Interviewer: The target is Holliday junction resolvase RecU from Burkholderia: MSIVWKDAESEFESFFAPFGKRAHVQRLTDTAYVRGSTGRAASFKDAQPSDYIITLEGTTFYAEVKSTQSEPSFPFSMIKKSQWAAARMVTAAGGHYRFYIRRETTKRWYVVPAVVFITHTAKSIRWHEIDGYLI

The starting antibody Fv, numbered sequentially along each chain, is: VH: QVQLQQSGTELKKPGASVKISCKATGYSLYYSAMEWIKQRPGHGLEWIGEIRMSNLKTNYNENFKGKATFTANTSSNTVYMQLSSLTSEDSAVYYCARFNFLTNDTYWGQGTLVTVSA VL: DIVMTQSQKFMSTSVGDRVSVTCKASQNIVGSLAWYQEKPGQSPKTLIYSAIDRSSGVPDRFTGSASGTDFTLTITNVQSEDLAEYFCQQRQQFPYTFGGGTKLEIK

Modelled complex:
């Protein structure tokens, strides 16, 4: 590979460039902001359901980007409580929630539907167990 | 939508070779594997193998090593499967399919009938 | 090789019914399973990927579920156009093997 991406989110976004107009990449940001200009000040930290909402080839899904040096497993501690909640609610509603994970020791990516993690009984999942999701 | 168009029906003699094409129309195949599947009447479906479009790496089912060979023309979004040393056991419908690594979804071509008879 | 077993080769049902097609993997495939529908005279079409994810355009009466190595495609409110053969496929490791198929007949 002639390009080395330091930032996992930048590399993630690059996956969709080849699809042109058949992909829409919307980054979701956590920001503190003041609500309303009419004298009501509010600052809130909205926990976003995922890093992105993606539409690709007619399907819209939530995408969470993770990266880790951990071996031999991906630790579920990388997933925030709010992300677990969103993943469960979206999946229960029949929607799509995917984790895009860069394994930093190999620089290889896994695209894992949330249900795989939701139904897994341990607090981590071995990289070998998700080799079916390796891209 | 990605559409896969396969080449037409082939009638062959035992010992011959055949080359089937599968052309993708739509956008990028880069994060895709192009796969080939064999279907004989009464025998279900067999995965022959794949060619990964980002690096053209091939992976073959061991049962088809030496029988099937995959090649690609990336500029035309076309992949090929050649079947060598044809026997009656090679008579089947052959499908190409596109697997999208970014979604795990698969789209199937229309199939190509290959008939091998003396 | 991972063996995918669809124990019922034939199933018969009626319009409006609920039917379940089953598929068992010989080892853990971590949800890496697809369901395909092959109608007479047509090529296979993807119904479900990753065990539960509905492919674009597939009606919500098609539902995938998984428990360990047991996978189920459930069809509610069966329609006459659901007359087809249904195949599962694992994609955990090469070769990506298919189940033997289940032919669904509609009375």
């Amino acid at each position: 590979m002639s390009i080395v991406w330091k930032d996992a989110e930048s590399e993630f976004e690059s996956f969709f460039a080849p699809f042109g107009k058949r992909a829409h990449v919307q980054r979701l940001t956590d920001t503190a902001y003041v609500r309303g200009s009419t004298g009501r000040a509010a600052s809130f930290k909205d926990a976003q359901p995922s890093d992105y909402i993606i539409t690709l080839e007619g399907t819209t899904f939530y995408a969470e980007v993770k990266s880790t040096q951990s071996e031999p497993s991906f630790p579920f501690s990388m997933i925030k409580k709010s992300q677990w909640a969103a993943a469960r609610m979206v999946t229960a509603a029949g929607g799509h929630y995917r984790f895009y994970i860069r394994r930093e020791t190999t620089k290889r990516w896994y695209v894992v539907p949330a249900v795989v993690f939701i139904t897994h009984t341990a607090k981590s999942i071995r990289w070998h167990e998700i080799d079916g999701y390796l891209i | 939508q990605v559409q896969l168009q396969q080449s037409g029906t082939e009638l062959k003699k035992p010992g011959a070779s055949v080359k089937i094409s599968c052309k993708a129309t739509g956008y990028s195949l880069y994060y895709s594997a192009m796969e080939w599947i064999k279907q004989r009447p009464g025998h279900g479906l067999e995965w022959i193998g794949e060619i990964r479009m980002s690096n053209l790496k091939t992976n073959y089912n061991e049962n088809f090593k030496g029988k099937a060979t995959f090649t690609a023309n990336t500029s035309s979004n076309t992949v090929y499967m050649q079947l060598s040393s044809l026997t009656s056991e090679d008579s089947a419908v052959y499908y190409c399919a596109r697997f999208n690594f970014l979604t795990n979804d698969t789209y199937w071509g229309q199939g190509t009938l290959v008939t091998v008879s003396a | 090789d991972i063996v995918m077993t669809q124990s019922q080769k034939f199933m018969s049902t009626s319009v409006g019914d609920r039917v379940s097609v089953t598929c068992k993997a010989s080892q853990n495939i971590v949800g890496s399973l697809a369901w395909y529908q092959e109608k007479p005279g047509q090529s296979p079409k993807t119904l479900i990927y990753s065990a539960i994810d509905r492919s674009s355009g597939v009606p919500d009466r098609f539902t995938g579920s998984a428990s360990g190595t047991d996978f189920t495609l459930t069809i509610t409110n069966v329609q006459s156009e659901d007359l087809a053969e249904y195949f599962c496929q694992q994609r955990q490791q090469f070769p990506y093997t298919f189940g033997g198929g289940t032919k669904l007949e509609i009375k």

Designer: All structures and binding changes here are computed predictions, not measurements.

Interviewer: Do H:Tyr27 to Asp in the heavy chain and L:Gly31 to Val in the light chain weaken binding?

Designer: Yes, predicted binding is weaker. In CDR-H1, Asp forms a salt bridge with target Arg22 but approaches the like-charged Glu57. In CDR-L1, Val reaches target Val115, Val116 and Thr119, but light residues 30 to 32 lose their backbone hydrogen bonds to target Tyr133. Either mutation could be responsible.

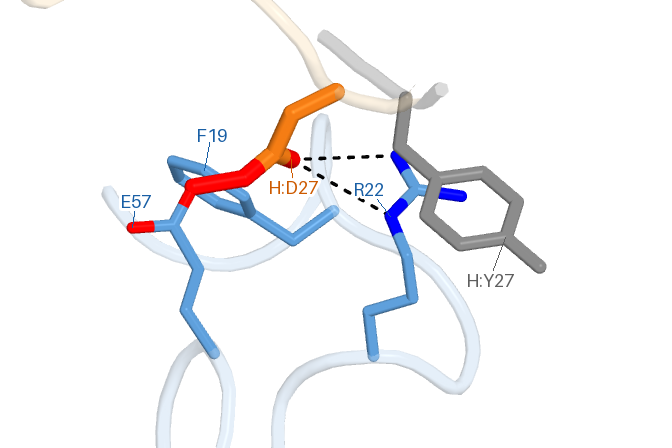
H:Tyr27 to Asp, old side chain gray and new orange, with target Phe19, Arg22 and Glu57 in blue. These views use one predicted model apiece and draw its polar contacts as dashes; the discussion ignores those that don't recur across predictions.

Interviewer: How does L:Arg91 to Ser, in CDR-L3, change affinity?

Designer: It lowers predicted affinity. Both residues only graze target Gly132, so the cause may be indirect: L:Ser32 trades packing on target Tyr133 for a hydrogen bond, and L:Asp53 loses its bond to target His96.

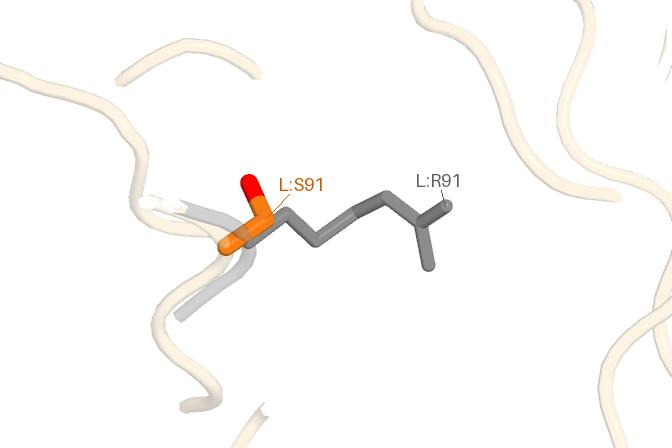
L:Arg91 to Ser, with no target residue close enough to draw.

Interviewer: Which binds more tightly, the starting design or a variant with H:Arg98 to Lys, H:Thr103 to Asp and L:Ser56 to Thr?

Designer: The starting design, by a large predicted margin. L:Thr56 gains a hydrogen bond to target Thr59, but CDR-H3 loses both position 98's salt bridge to target Glu57 and position 103's packing against target Leu56. A carboxylate may suit that nonpolar spot poorly.

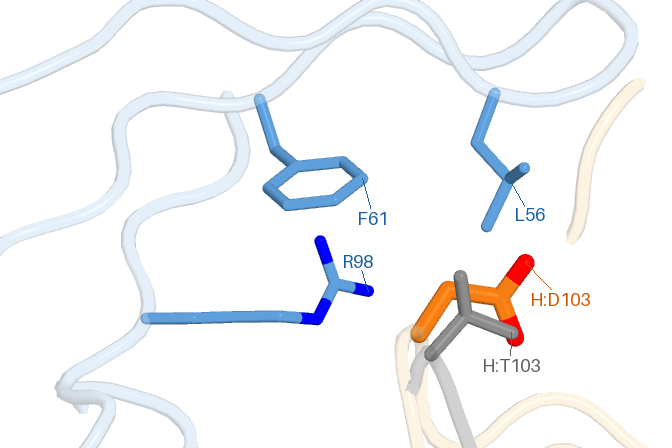
H:Thr103 to Asp, with target Leu56, Phe61 and Arg98.

Interviewer: Does H:Asn104 to His, in CDR-H3, make a weaker binder?

Designer: No, a stronger one is predicted, and it becomes the working design. Asn hardly reaches the target, whereas His hydrogen-bonds to the backbone of target Val111 and rests against Val111 and Tyr133. The ring seems to fill space the amide leaves open.

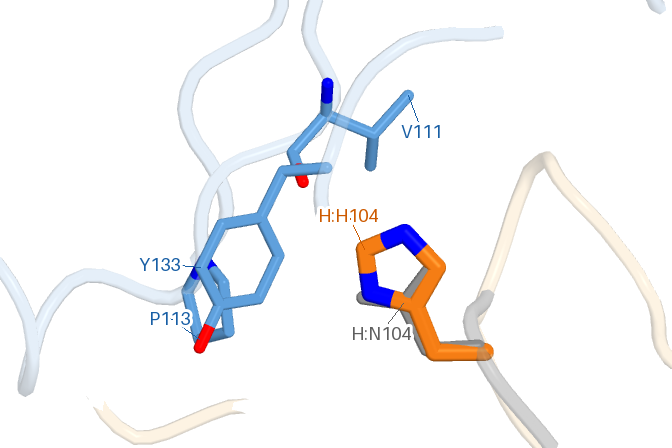
H:Asn104 to His, with target Val111, Pro113 and Tyr133.

Interviewer: What do H:Tyr31 to Glu, L:Gly31 to Lys and L:Tyr49 to Arg do to affinity?

Designer: Predicted affinity falls sharply. Lys gains a hydrogen bond to target Thr119, but Glu loses touch with target Pro18. At framework position 49, a hydrogen bond to target Arg98 gives way to neighbouring positive charges. Repulsion and lost aromatic packing are both plausible causes.

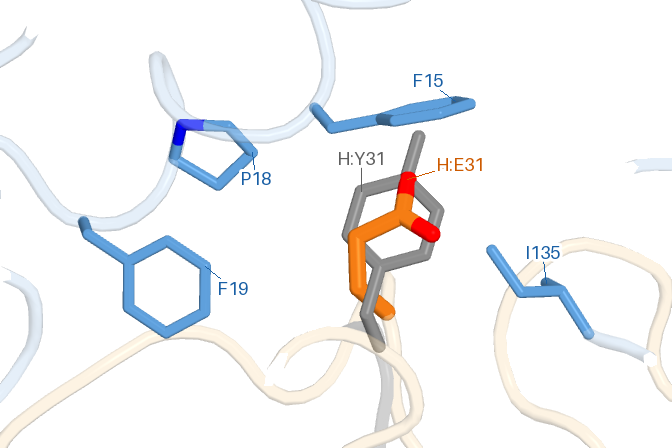
H:Tyr31 to Glu, with target Phe15, Pro18, Phe19 and Ile135.

Interviewer: Compare L:Ser56 to Gly with the working design: which binds more tightly?

Designer: Neither; the predictions look equivalent. This CDR-L2 serine only brushes target Gly58 and Thr59, so there is apparently little to lose. Ser stays.

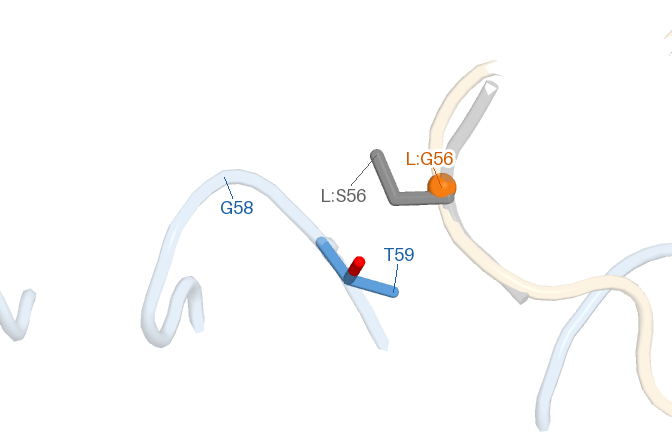
L:Ser56 to Gly, with target Gly58 and Thr59.

Interviewer: Is binding weaker with L:Gly31 to Leu and L:Asp53 to Glu?

Designer: No, it is modelled as stronger, and both carry forward. Leu meets the hydrophobic target Val115 and Val116 while keeping its backbone bond to Tyr133, which the earlier Val variant loses. In CDR-L2, the longer Glu retains target His96 and adds a salt bridge to Arg98. This variant alone cannot divide the credit.

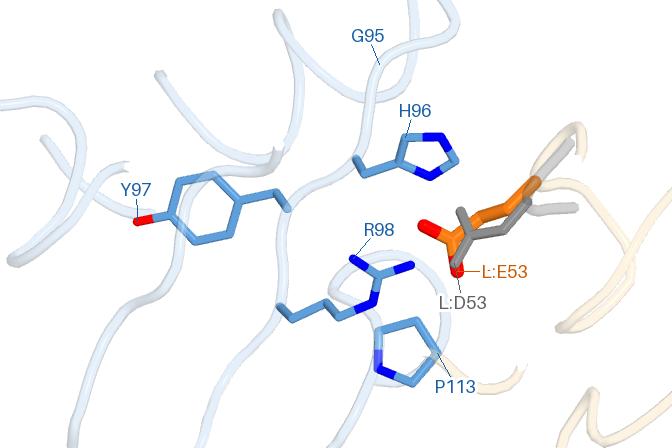
L:Asp53 to Glu, with target His96, Arg98 and Pro113.

Interviewer: How does affinity respond to H:Phe101 to Leu, L:Ser32 to Asn and L:Gln92 to His?

Designer: It is predicted to rise, making this the working design. Asn adds a hydrogen bond to the backbone of target Gly132, Leu sits against target Ile135 as Phe does, and His gives up a bond to target Glu129. Elsewhere, H:Arg52 gains a bond to the backbone of target Leu134, while L:Leu31 loses its bond to target Tyr133. No single mutation can claim the gain.

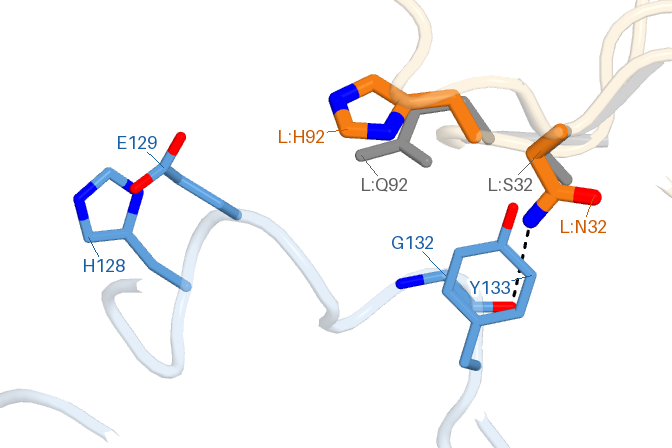
L:Ser32 to Asn and L:Gln92 to His, with target His128, Glu129, Gly132 and Tyr133.

Interviewer: Which is tighter, the H:Leu101 to Tyr variant or the working design?

Designer: Their predicted binding is about equal, so Leu stays. Both lean on target Ile135, which seems to accept aliphatic or aromatic partners. The bond from H:Arg52 to target Leu134 disappears without evident cost.

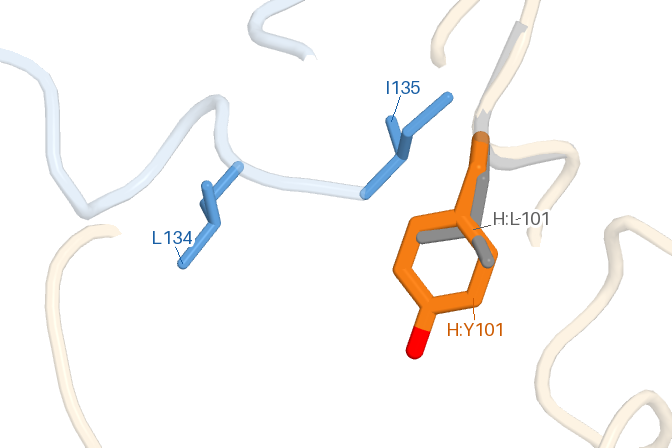
H:Leu101 to Tyr, with target Leu134 and Ile135.

Interviewer: Do H:Tyr27 to Asp, H:Ser28 to Val and H:Tyr107 to Lys weaken binding?

Designer: No, computed binding is essentially unchanged, and none is kept. Val touches target Phe19 as well as Pro18, Asp again approaches target Glu57, and Lys loses only a marginal contact. Effects may cancel, but tolerance of Asp here casts suspicion on L:Val31 in the first variant.

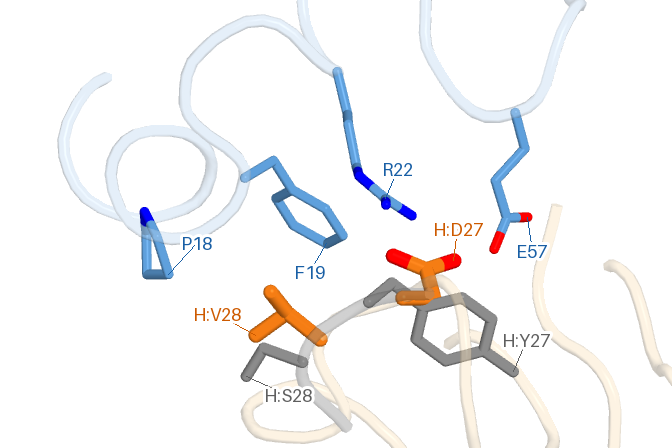
H:Ser28 to Val and H:Tyr27 to Asp, with target Pro18, Phe19, Arg22 and Glu57.

Interviewer: How does H:Arg98 to Tyr change affinity?

Designer: Predicted affinity holds, and Arg stays. Tyr abandons the salt bridge to target Glu57 and only skims Phe19. Losing that bridge therefore seems insufficient to explain the large drop in the variant carrying H:Lys98.

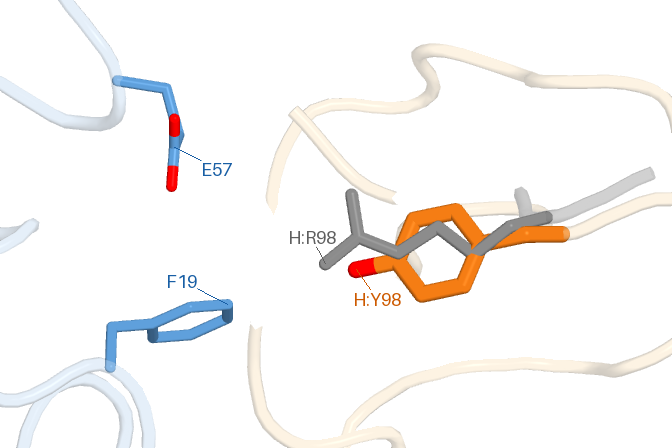
H:Arg98 to Tyr, with target Phe19 and Glu57.

Interviewer: Between H:Thr103 to Ile and the working design, which binds better?

Designer: Neither, in the predictions, so Thr remains. Ile preserves the backbone bond to target Arg98 and the packing against Phe61 and Arg98, and adds Leu56. Threonine's hydroxyl appears dispensable.

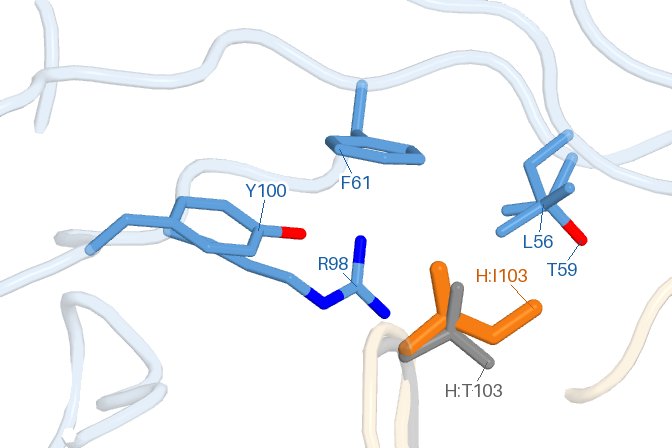
H:Thr103 to Ile, with target Leu56, Phe61 and Arg98.

Interviewer: Does returning L:Glu53 to Asp make a weaker binder?

Designer: No, expected binding is about the same, and Glu stays. Asp still holds target His96 but lacks the salt bridge to Arg98. That suggests L:Leu31 supplies most of the earlier paired gain.

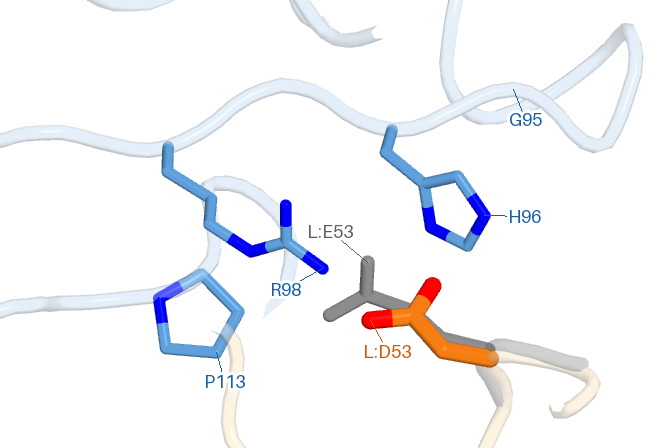
L:Glu53 to Asp, with target His96, Arg98 and Pro113.

Interviewer: What does H:Ser28 to Trp do to affinity?

Designer: It is predicted to leave it unchanged, so Ser stays. Both contact target Pro18, and the large ring finds no further partner, while H:Tyr30 loses its contact with that proline.

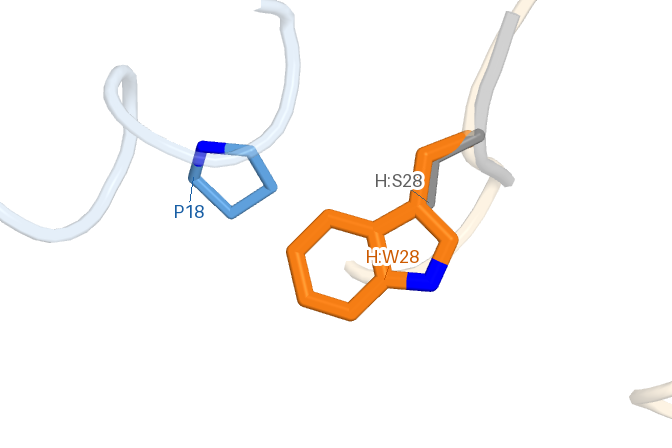
H:Ser28 to Trp, with target Pro18.

Interviewer: Compare L:Ser56 to Thr alone with the working design: which is tighter?

Designer: They are modelled as equivalent, and Ser remains. Thr turns a glancing contact with target Thr59 into a hydrogen bond without evident benefit. This leaves H:Thr103 to Asp as the likeliest culprit in the third variant, although it is never isolated.

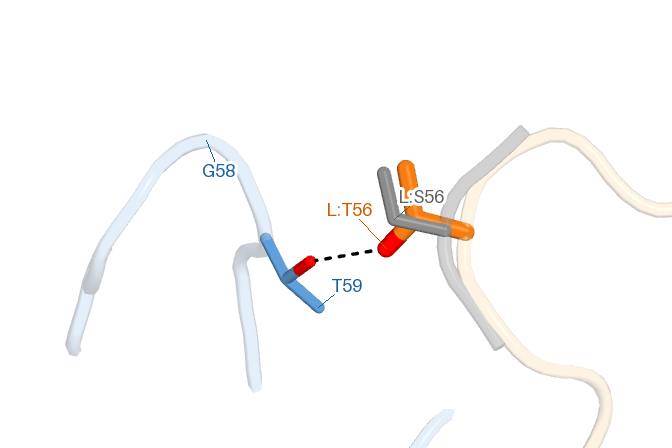
L:Ser56 to Thr, with target Gly58 and Thr59.

Interviewer: Which design is best overall?

Designer: The one carrying H:Leu101, H:His104, L:Leu31, L:Asn32, L:Glu53 and L:His92. Its interface is confidently modelled, and its predicted binding is far better than the starting design's. Its sequence is: VH: QVQLQQSGTELKKPGASVKISCKATGYSLYYSAMEWIKQRPGHGLEWIGEIRMSNLKTNYNENFKGKATFTANTSSNTVYMQLSSLTSEDSAVYYCARFNLLTHDTYWGQGTLVTVSA VL: DIVMTQSQKFMSTSVGDRVSVTCKASQNIVLNLAWYQEKPGQSPKTLIYSAIERSSGVPDRFTGSASGTDFTLTITNVQSEDLAEYFCQQRHQFPYTFGGGTKLEIK

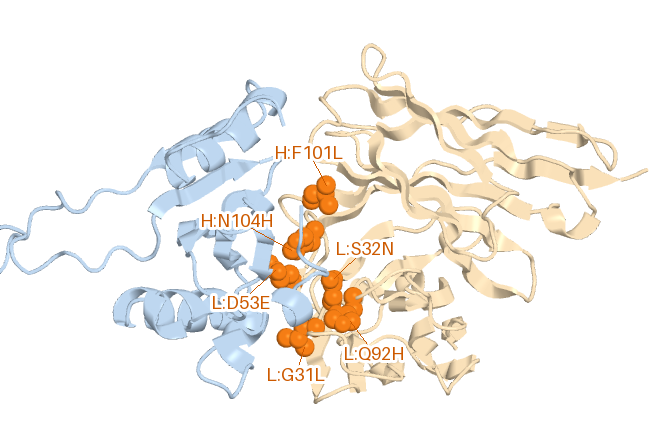
The final complex, target pale blue and binder pale orange, with side chains that differ from the start as orange spheres.

Interviewer: What does this target want from a binder?

Designer: The predictions favor a largely nonpolar CDR-H3 tip secured by hydrogen bonds. H:Leu102 lies against target Phe15, Phe16, Phe19 and Leu56. Leu or Tyr at H:101 covers target Ile135, Thr or Ile suits H:103, and H:His104, the one gain traced to a lone mutation, bonds to the backbone of target Val111.

In the light chain, they favor Leu at L:31 against target Val115 and Val116, with neighbouring residues keeping backbone bonds to target Tyr133. Either acidic residue at L:53 serves target His96.

They also favor retaining L:Arg91 and, on evidence from combined mutations, avoiding Val at L:31, acids at H:31 and H:103, and a positive charge at L:49 beside target Arg98. The salt bridges from H:98 and L:53 appear optional, and extra bulk at H:28 or another hydrogen bond at L:56 brings no predicted gain.